Substitutions in a helical minibinder against an anti-sigma factor antagonist

The starting design was a 75-residue minibinder that laid its first and third helices against a mostly helical face of an anti-sigma factor antagonist from Paracoccaceae. Nothing was measured; every structure and every effect on binding came from a model.

Target sequence: MEFDINASDGATIITVQAARIDAAVAIRFKDLMQEATDGLDGRIILDLTQVDFIDSSGLGAIVASMKQLQPGQKLELASLNTNVDKVFRLTRMDTVFPIHNDIRTAVSSHAG

Starting binder: SDEEEVRRRLEDLLDFFDELIELLDPEKREAARRIYDKMAEIAKSPDIEELREGYEELSEKIDAVLRALEEESEQ

This is the structural model for those sequences.
Amino acid sequence: MEFDINASDGATIITVQAARIDAAVAIRFKDLMQEATDGLDGRIILDLTQVDFIDSSGLGAIVASMKQLQPGQKLELASLNTNVDKVFRLTRMDTVFPIHNDIRTAVSSHAG
Amino acid sequence: SDEEEVRRRLEDLLDFFDELIELLDPEKREAARRIYDKMAEIAKSPDIEELREGYEELSEKIDAVLRALEEESEQ
Repeated sequence: MEFDINASDGATIITVQAARIDAAVAIRFKDLMQEATDGLDGRIILDLTQVDFIDSSGLGAIVASMKQLQPGQKLELASLNTNVDKVFRLTRMDTVFPIHNDIRTAVSSHAG
Repeated sequence: SDEEEVRRRLEDLLDFFDELIELLDPEKREAARRIYDKMAEIAKSPDIEELREGYEELSEKIDAVLRALEEESEQ
């Protein structure tokens, strides 16, 4: 699992380069998120375009990454496919995280 | 069956709630673990209405825990 990190219009885009965020990669995910978000300001958009599957450990890793954010950082999500979106709704994750249809929409949003 | 589906949904929420407990500050974990134990017992019930009530209660607890974790990240 690797991250691709790009800046765009005052936001940082973190692209998850893996098909799965599950128990096998949960620790690696948290470590990469901590490294990628350290020292950033403002919006951090997690691009899930490549992600097809997330289990309870993967969801927990995303929440852990939110908890470790510094004041002034905001974690937002983008490009959830149908299966992942359903998991987020059923687990109430959509009540805490701004979720965007795609990166273009996310970047143009004022409150994400 | 409806019972099997509701039970499966409750069990999925329990798995996620278990992950969330480990993210809470230590002073909150004991209370959350007691909620987990209660809901885990309800998940064994043959009564579909008890399962539905358990699902709704756990869903509300998950929402509350997620908000608490969000507030902790803002400190």

From the binder's first helix, Leu13, Phe16, Leu20 and Leu23 covered a largely nonpolar patch formed by target Leu59, Val63, Ala64, Thr91 and Met93. From the third, Leu66 lay against target Val63, Arg92, Met93 and Val96. Around this core, binder Glu19 hydrogen-bonded to target Ser57, binder Asp63 paired with target Arg92, and binder Asp25 and Glu72 paired with target Lys67. Each step made substitutions in the parent sequence, meaning the best binder so far.

The first step combined Leu24Tyr, Ser59Tyr, Leu66Trp and Leu69Tyr, and computed binding fell sharply. The model could no longer place the binder reliably. Tryptophan may have been too large for Leu66's site between target Val63 and Met93, though any of the tyrosines could have contributed.

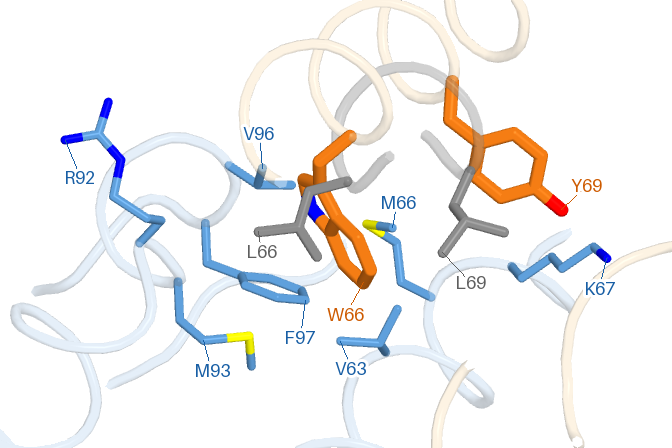
Leu66Trp and Leu69Tyr are overlaid on the earlier pose near target Val63, Lys67 and Met93, with old side chains gray, new ones orange and target residues blue. Throughout, dashed lines are the polar contacts of just the one model drawn; the description keeps to bonds found in a majority of the models.

Glu19His with Ser59Trp was predicted to be very damaging. No dependable pose emerged. The pair replaced the hydrogen-bond partner of target Ser57 and introduced a bulky ring where serine had only grazed target Arg92.

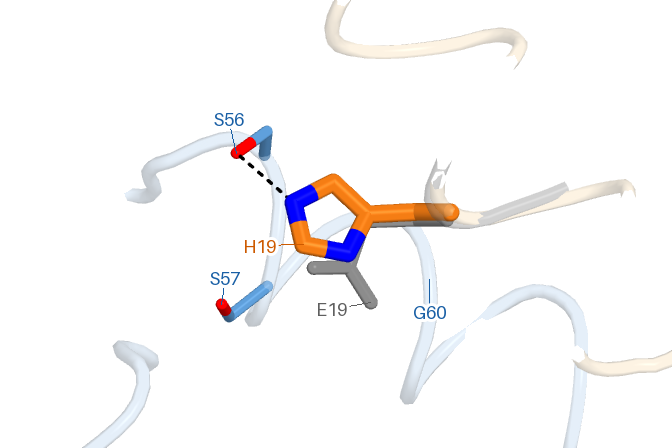
Glu19His is shown with target Ser56, Ser57 and Gly60.

Glu70Lys with Ser73Ala was superior by the score and became the parent sequence. Lys70 retained the packing against target Met66 and Val96 and added a hydrogen bond to the latter's backbone, which a charged glutamate cannot donate. Ala73 touched target Met66 instead of Lys67. These contacts apparently outweighed the loss of binder Glu72's salt bridge.

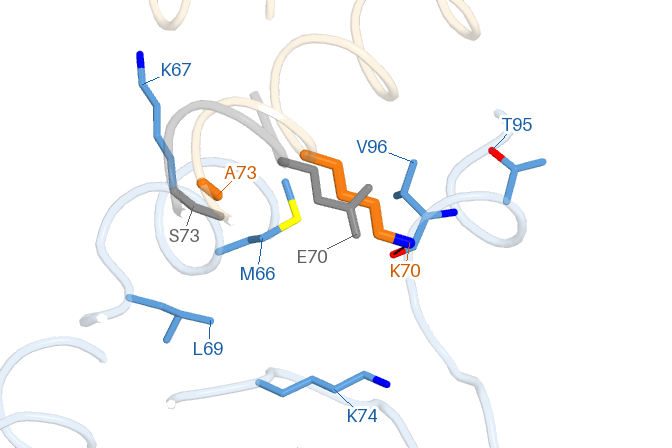
Glu70Lys and Ser73Ala appear beside target Met66, Lys67 and Val96.

Asp15Gln, Asp25Phe, Ala40Ser and Tyr55Phe made the design far less likely to bind, by the model. Its placement became uncertain, yet these positions had made little or no contact, so the interface offered no clear explanation.

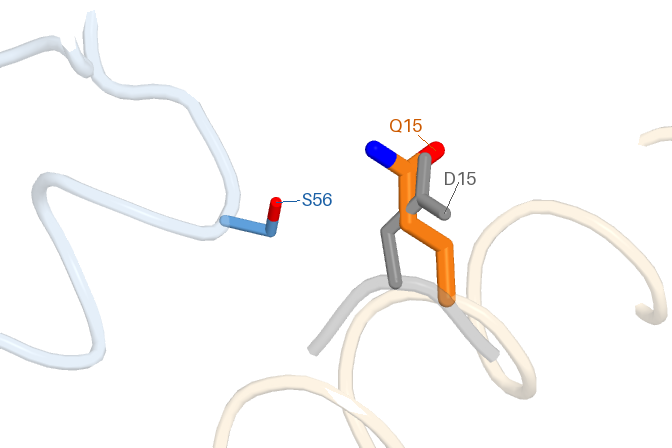
Asp15Gln is shown with target Ser56.

With Glu19Asp and Glu72Val, computed binding dropped steeply. The shorter Asp19 still hydrogen-bonded to target Ser56 and the Ser57 backbone, Val72 gave up a marginal contact with target Lys67, and binder Asp63 lost its hydrogen bond to target Thr95. Such modest shifts hardly accounted for the fall.

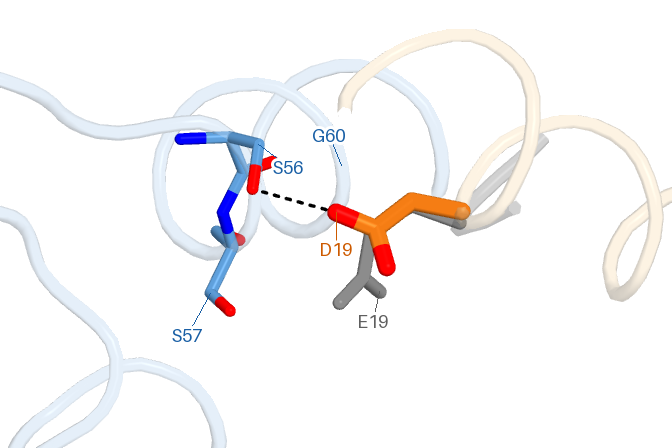
Glu19Asp appears with target Ser56, Ser57 and Gly60.

The next step, Glu19Ile, Glu41Gly, Glu56Arg and Ser59Gln, was predicted to be advantageous, and all four were carried forward. Ile19 rested on target Ser56, giving up the hydrogen bond to Ser57. Gln59 bonded to the backbone of target Leu90, where the shorter serine had bonded to target Arg92. Binder Asp25 and Glu72 regained their salt bridges, and binder Phe16 exchanged target Val63 for Ser56. Since binder Gly41 and Arg56 made no lasting contact, the other two substitutions seemed the likelier contributors.

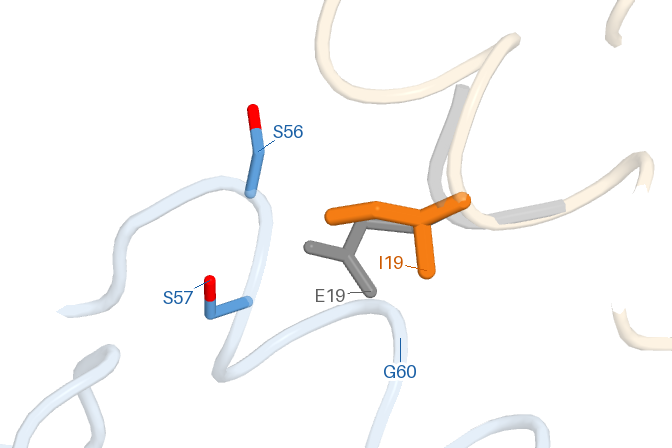
Glu19Ile is shown beside target Ser56, Ser57 and Gly60.

Asp12Asn, Leu13Tyr, Leu20Val and Leu23Lys were far inferior by the score. The binder adopted another pose, with Tyr13 at target Ser56 and Ser57 and binder Lys23 at target Arg92 and Thr95. Altering three interface leucines together probably undid the nonpolar face that positioned the first helix.

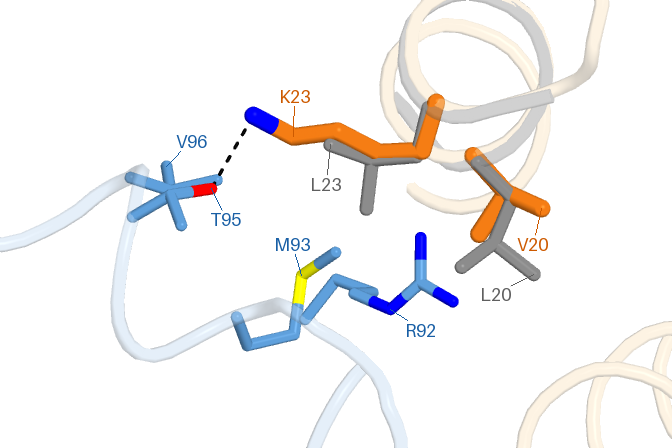
Leu23Lys and Leu20Val are shown near target Arg92, Met93 and Thr95, with the old binder overlaid on the new pose.

Asp15Ser with Phe16Ser was predicted to be severely harmful. No convincing complex remained. Binder Asp15 had been peripheral, but Phe16 had spanned target Ser56, Leu59, Thr91 and Met93, and a small, polar serine presumably left that surface uncovered.

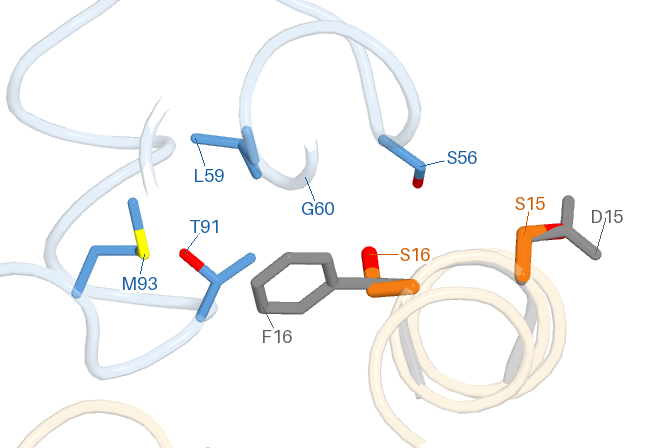
Phe16Ser and Asp15Ser are overlaid on the earlier pose near target Ser56, Leu59, Thr91 and Met93.

Asp15Ala, Leu66Gln, Lys70Ala and Ala73Leu sent computed binding far down. The pose was unresolved. Likely costs were a polar amide in Leu66's mostly hydrophobic site and removal of the lysine that had bonded to target Val96.

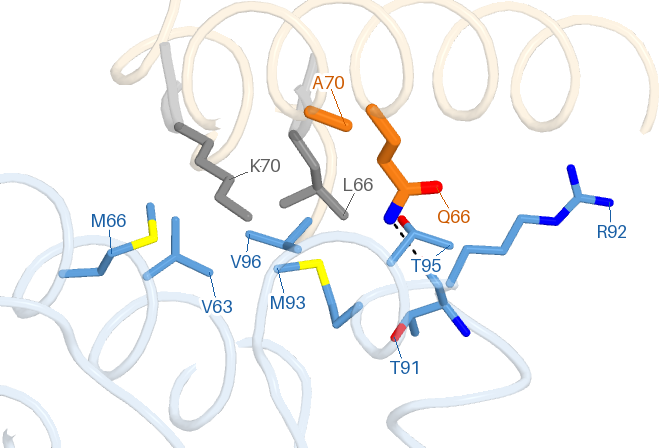
Leu66Gln and Lys70Ala appear with target Val63, Met66, Met93 and Val96.

Asp25Arg, Tyr55Phe, Asp63Ala and Glu74Ala were predicted to be tolerated, roughly matching the parent sequence without replacing it. Arg25 lost the salt bridge to target Lys67. Binder Ala63 still touched target Arg92, without the old salt bridge or the bond to target Thr95, while binder Phe55 settled against target Leu90. Either those polar links mattered little or the new packing offset their loss.

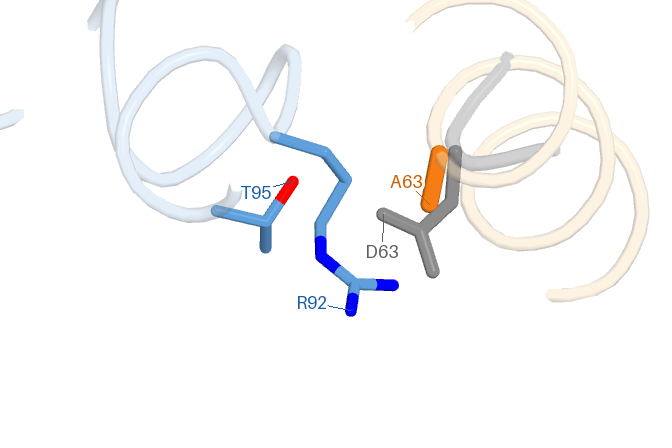
Asp63Ala is shown with target Arg92 and Thr95.

After Phe16Glu, Leu23Lys, Ile62Leu and Glu74Gln, the model judged binding much less likely. It found no trustworthy arrangement, plausibly because charges had replaced the hydrophobic groups covering target Leu59, Met93, Val63 and Ala64. Burying an unpaired charge is costly.

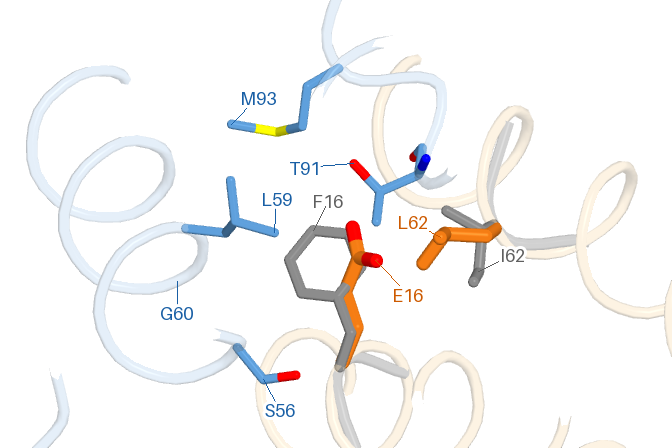
Phe16Glu and Ile62Leu are overlaid on the earlier pose beside target Leu59, Thr91 and Met93.

Ile19Leu, Leu69Tyr, Lys70Met and Ala73Glu scored far below the parent sequence. Methionine could not reproduce the lysine's hydrogen bond to target Val96, and leucine changed the shape facing target Ser56, but without a reliable pose the cause remained open.

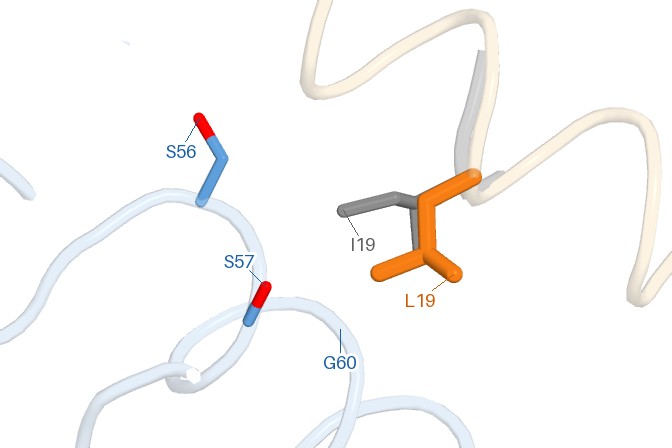
Ile19Leu is overlaid on the earlier pose near target Ser56 and Ser57.

Leu13Asn with Glu72Arg was predicted to be highly damaging. The binder shifted pose, and Asn13 made no stable contact, whereas leucine had lain against target Thr91. Binder Arg72, replacing the acidic partner of target Lys67, ended up near the equally positive target Arg92. Both changes looked unfavorable.

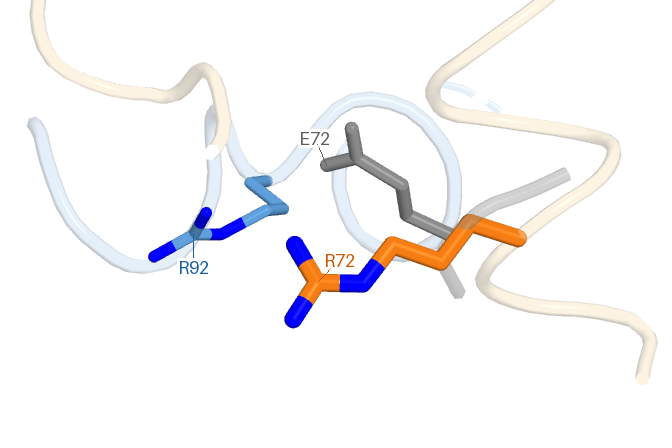
Glu72Arg is shown near target Arg92, with the old binder overlaid on the new pose.

With Ala32Pro, Tyr55Phe, Asp63Ala and Leu69Phe, computed binding went up, giving a new parent sequence. Phe69 reached target Val63 as well as Lys67, binder Phe55 met target Leu90, and binder Ala63 stayed against target Arg92, although the salt bridges from binder positions 25 and 63 were lost. Tyr55Phe and Asp63Ala had already appeared in a neutral step, and Pro32 made no sustained contact, so Phe69's broader coverage was a plausible source of the gain, though never isolated.

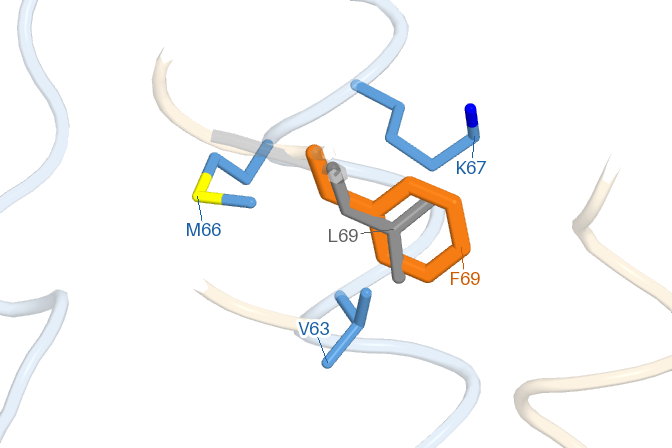
Leu69Phe appears with target Val63, Met66 and Lys67.

Leu20Phe, Phe55Ile, Leu66Lys and Phe69Met were predicted to be very harmful. The binder had no well-defined position. Three of its contacts with target Val63 had been altered at once, and the charge at binder position 66 was perhaps hardest to accommodate.

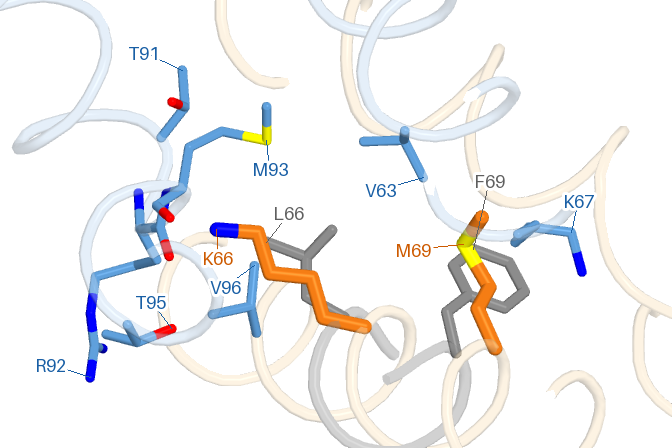
Leu66Lys and Phe69Met are overlaid on the earlier pose near target Val63, Lys67, Arg92 and Met93.

A step combining Arg9Trp, Phe69Trp, Lys70Val and Ala73Tyr was greatly inferior by the score. Binder Trp69 and Val70 kept their predecessors' partners, and Tyr73 reached target Leu69 and the backbone of target Gln73. However, binder Leu66 lost touch with target Val63, suggesting that bulk at the edge had disturbed the core.

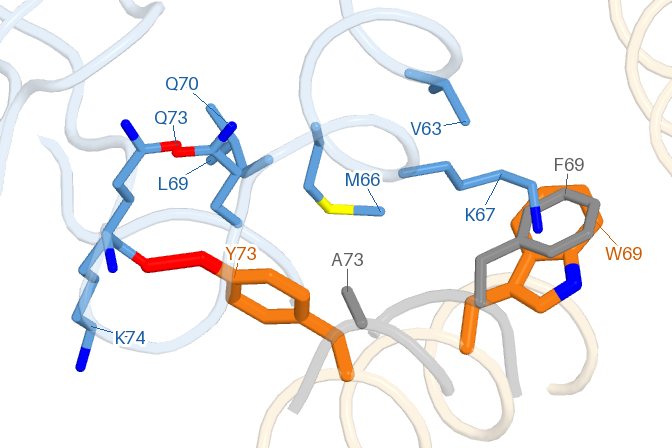
Phe69Trp and Ala73Tyr are shown with target Val63, Lys67, Leu69 and Gln73.

Ile62Val with Leu66Asn lowered computed binding drastically. Binder position 62 only brushed target Thr91 before and after, whereas Asn66 kept target Val96 but lost Val63, Arg92 and Met93. That pointed to the shorter, polar asparagine as the main problem.

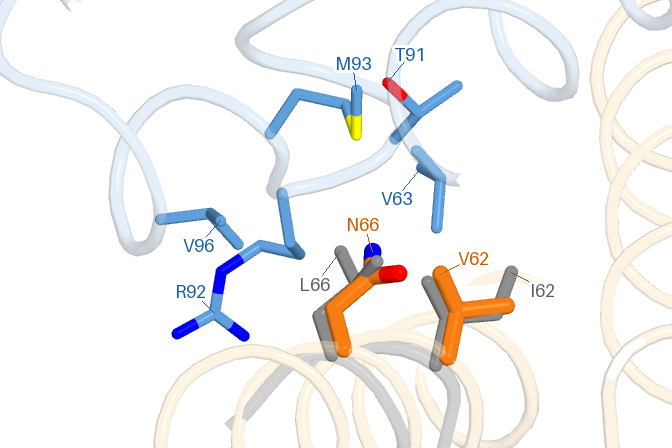
Leu66Asn and Ile62Val appear with target Val63, Thr91, Met93 and Val96.

Phe16Met, Leu20Glu, Gln59Glu and Ala73Val left the design much less likely to bind, by the model. No credible pose survived. Possible reasons included the missing aromatic ring, a charge facing target Val63, and glutamate's inability to donate a hydrogen bond to the backbone of target Leu90.

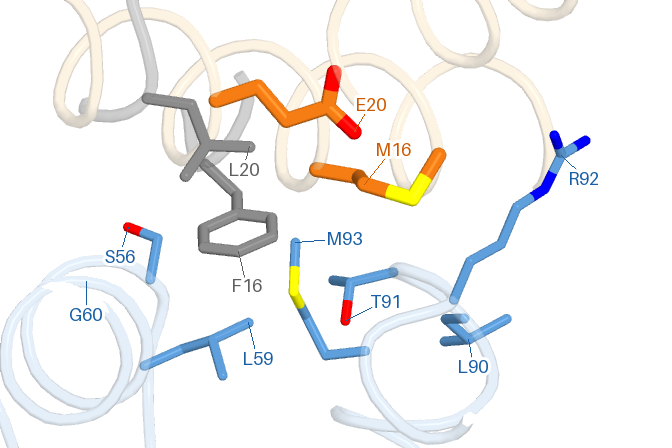
Phe16Met and Leu20Glu are shown with target Leu59, Thr91 and Met93.

Asp15Tyr with Phe69Asp was inferior by the score, though less severely. Tyr15 leaned on target Ser56, and binder Asp69 formed a salt bridge with target Lys67 but no longer reached Val63. The new contacts apparently did not repay the lost hydrophobic coverage.

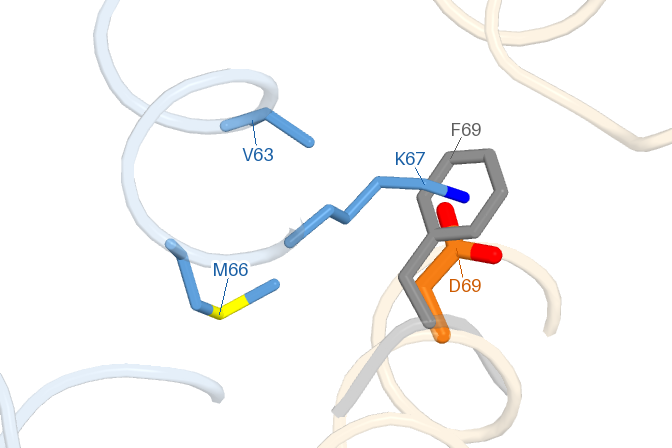
Phe69Asp appears beside target Val63, Met66 and Lys67.

The best design overall carried Glu19Ile, Ala32Pro, Glu41Gly, Tyr55Phe, Glu56Arg, Ser59Gln, Asp63Ala, Leu69Phe, Glu70Lys and Ser73Ala. It was far superior to the start by the score, and its interface was predicted with confidence.

Final binder: SDEEEVRRRLEDLLDFFDILIELLDPEKREAPRRIYDKMAGIAKSPDIEELREGFRELQEKIAAVLRAFKEEAEQ

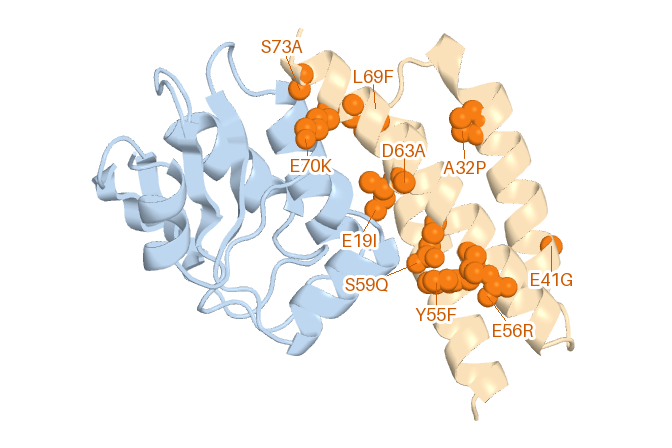
The final complex shows the target in pale blue and the binder in pale orange, with side chains that differ from the start as orange spheres.

The predictions favored a binder with continuous hydrophobic cover over target Leu59, Val63, Ala64, Thr91, Met93 and Val96. Binder Phe16 and Leu66 formed its center, supported by leucines at 13, 20 and 23 and extended by Phe69. At the rim, the preferred binder set Ile19 on target Ser56 and Phe55 on target Leu90, with Gln59 bonding to that leucine's backbone. It also kept Lys70 along target Val96 and Glu72 paired with target Lys67. Because substitutions came in groups, these individual preferences remained inferences.

The model disfavored every combination that put a polar or charged residue at binder position 13, 16, 20, 23, 66 or 69, as well as those adding several large aromatics at once. Some rim salt bridges could be given up, and a new one did not make up for lost packing, so the predictions put well-fitted nonpolar coverage ahead of additional charge pairs.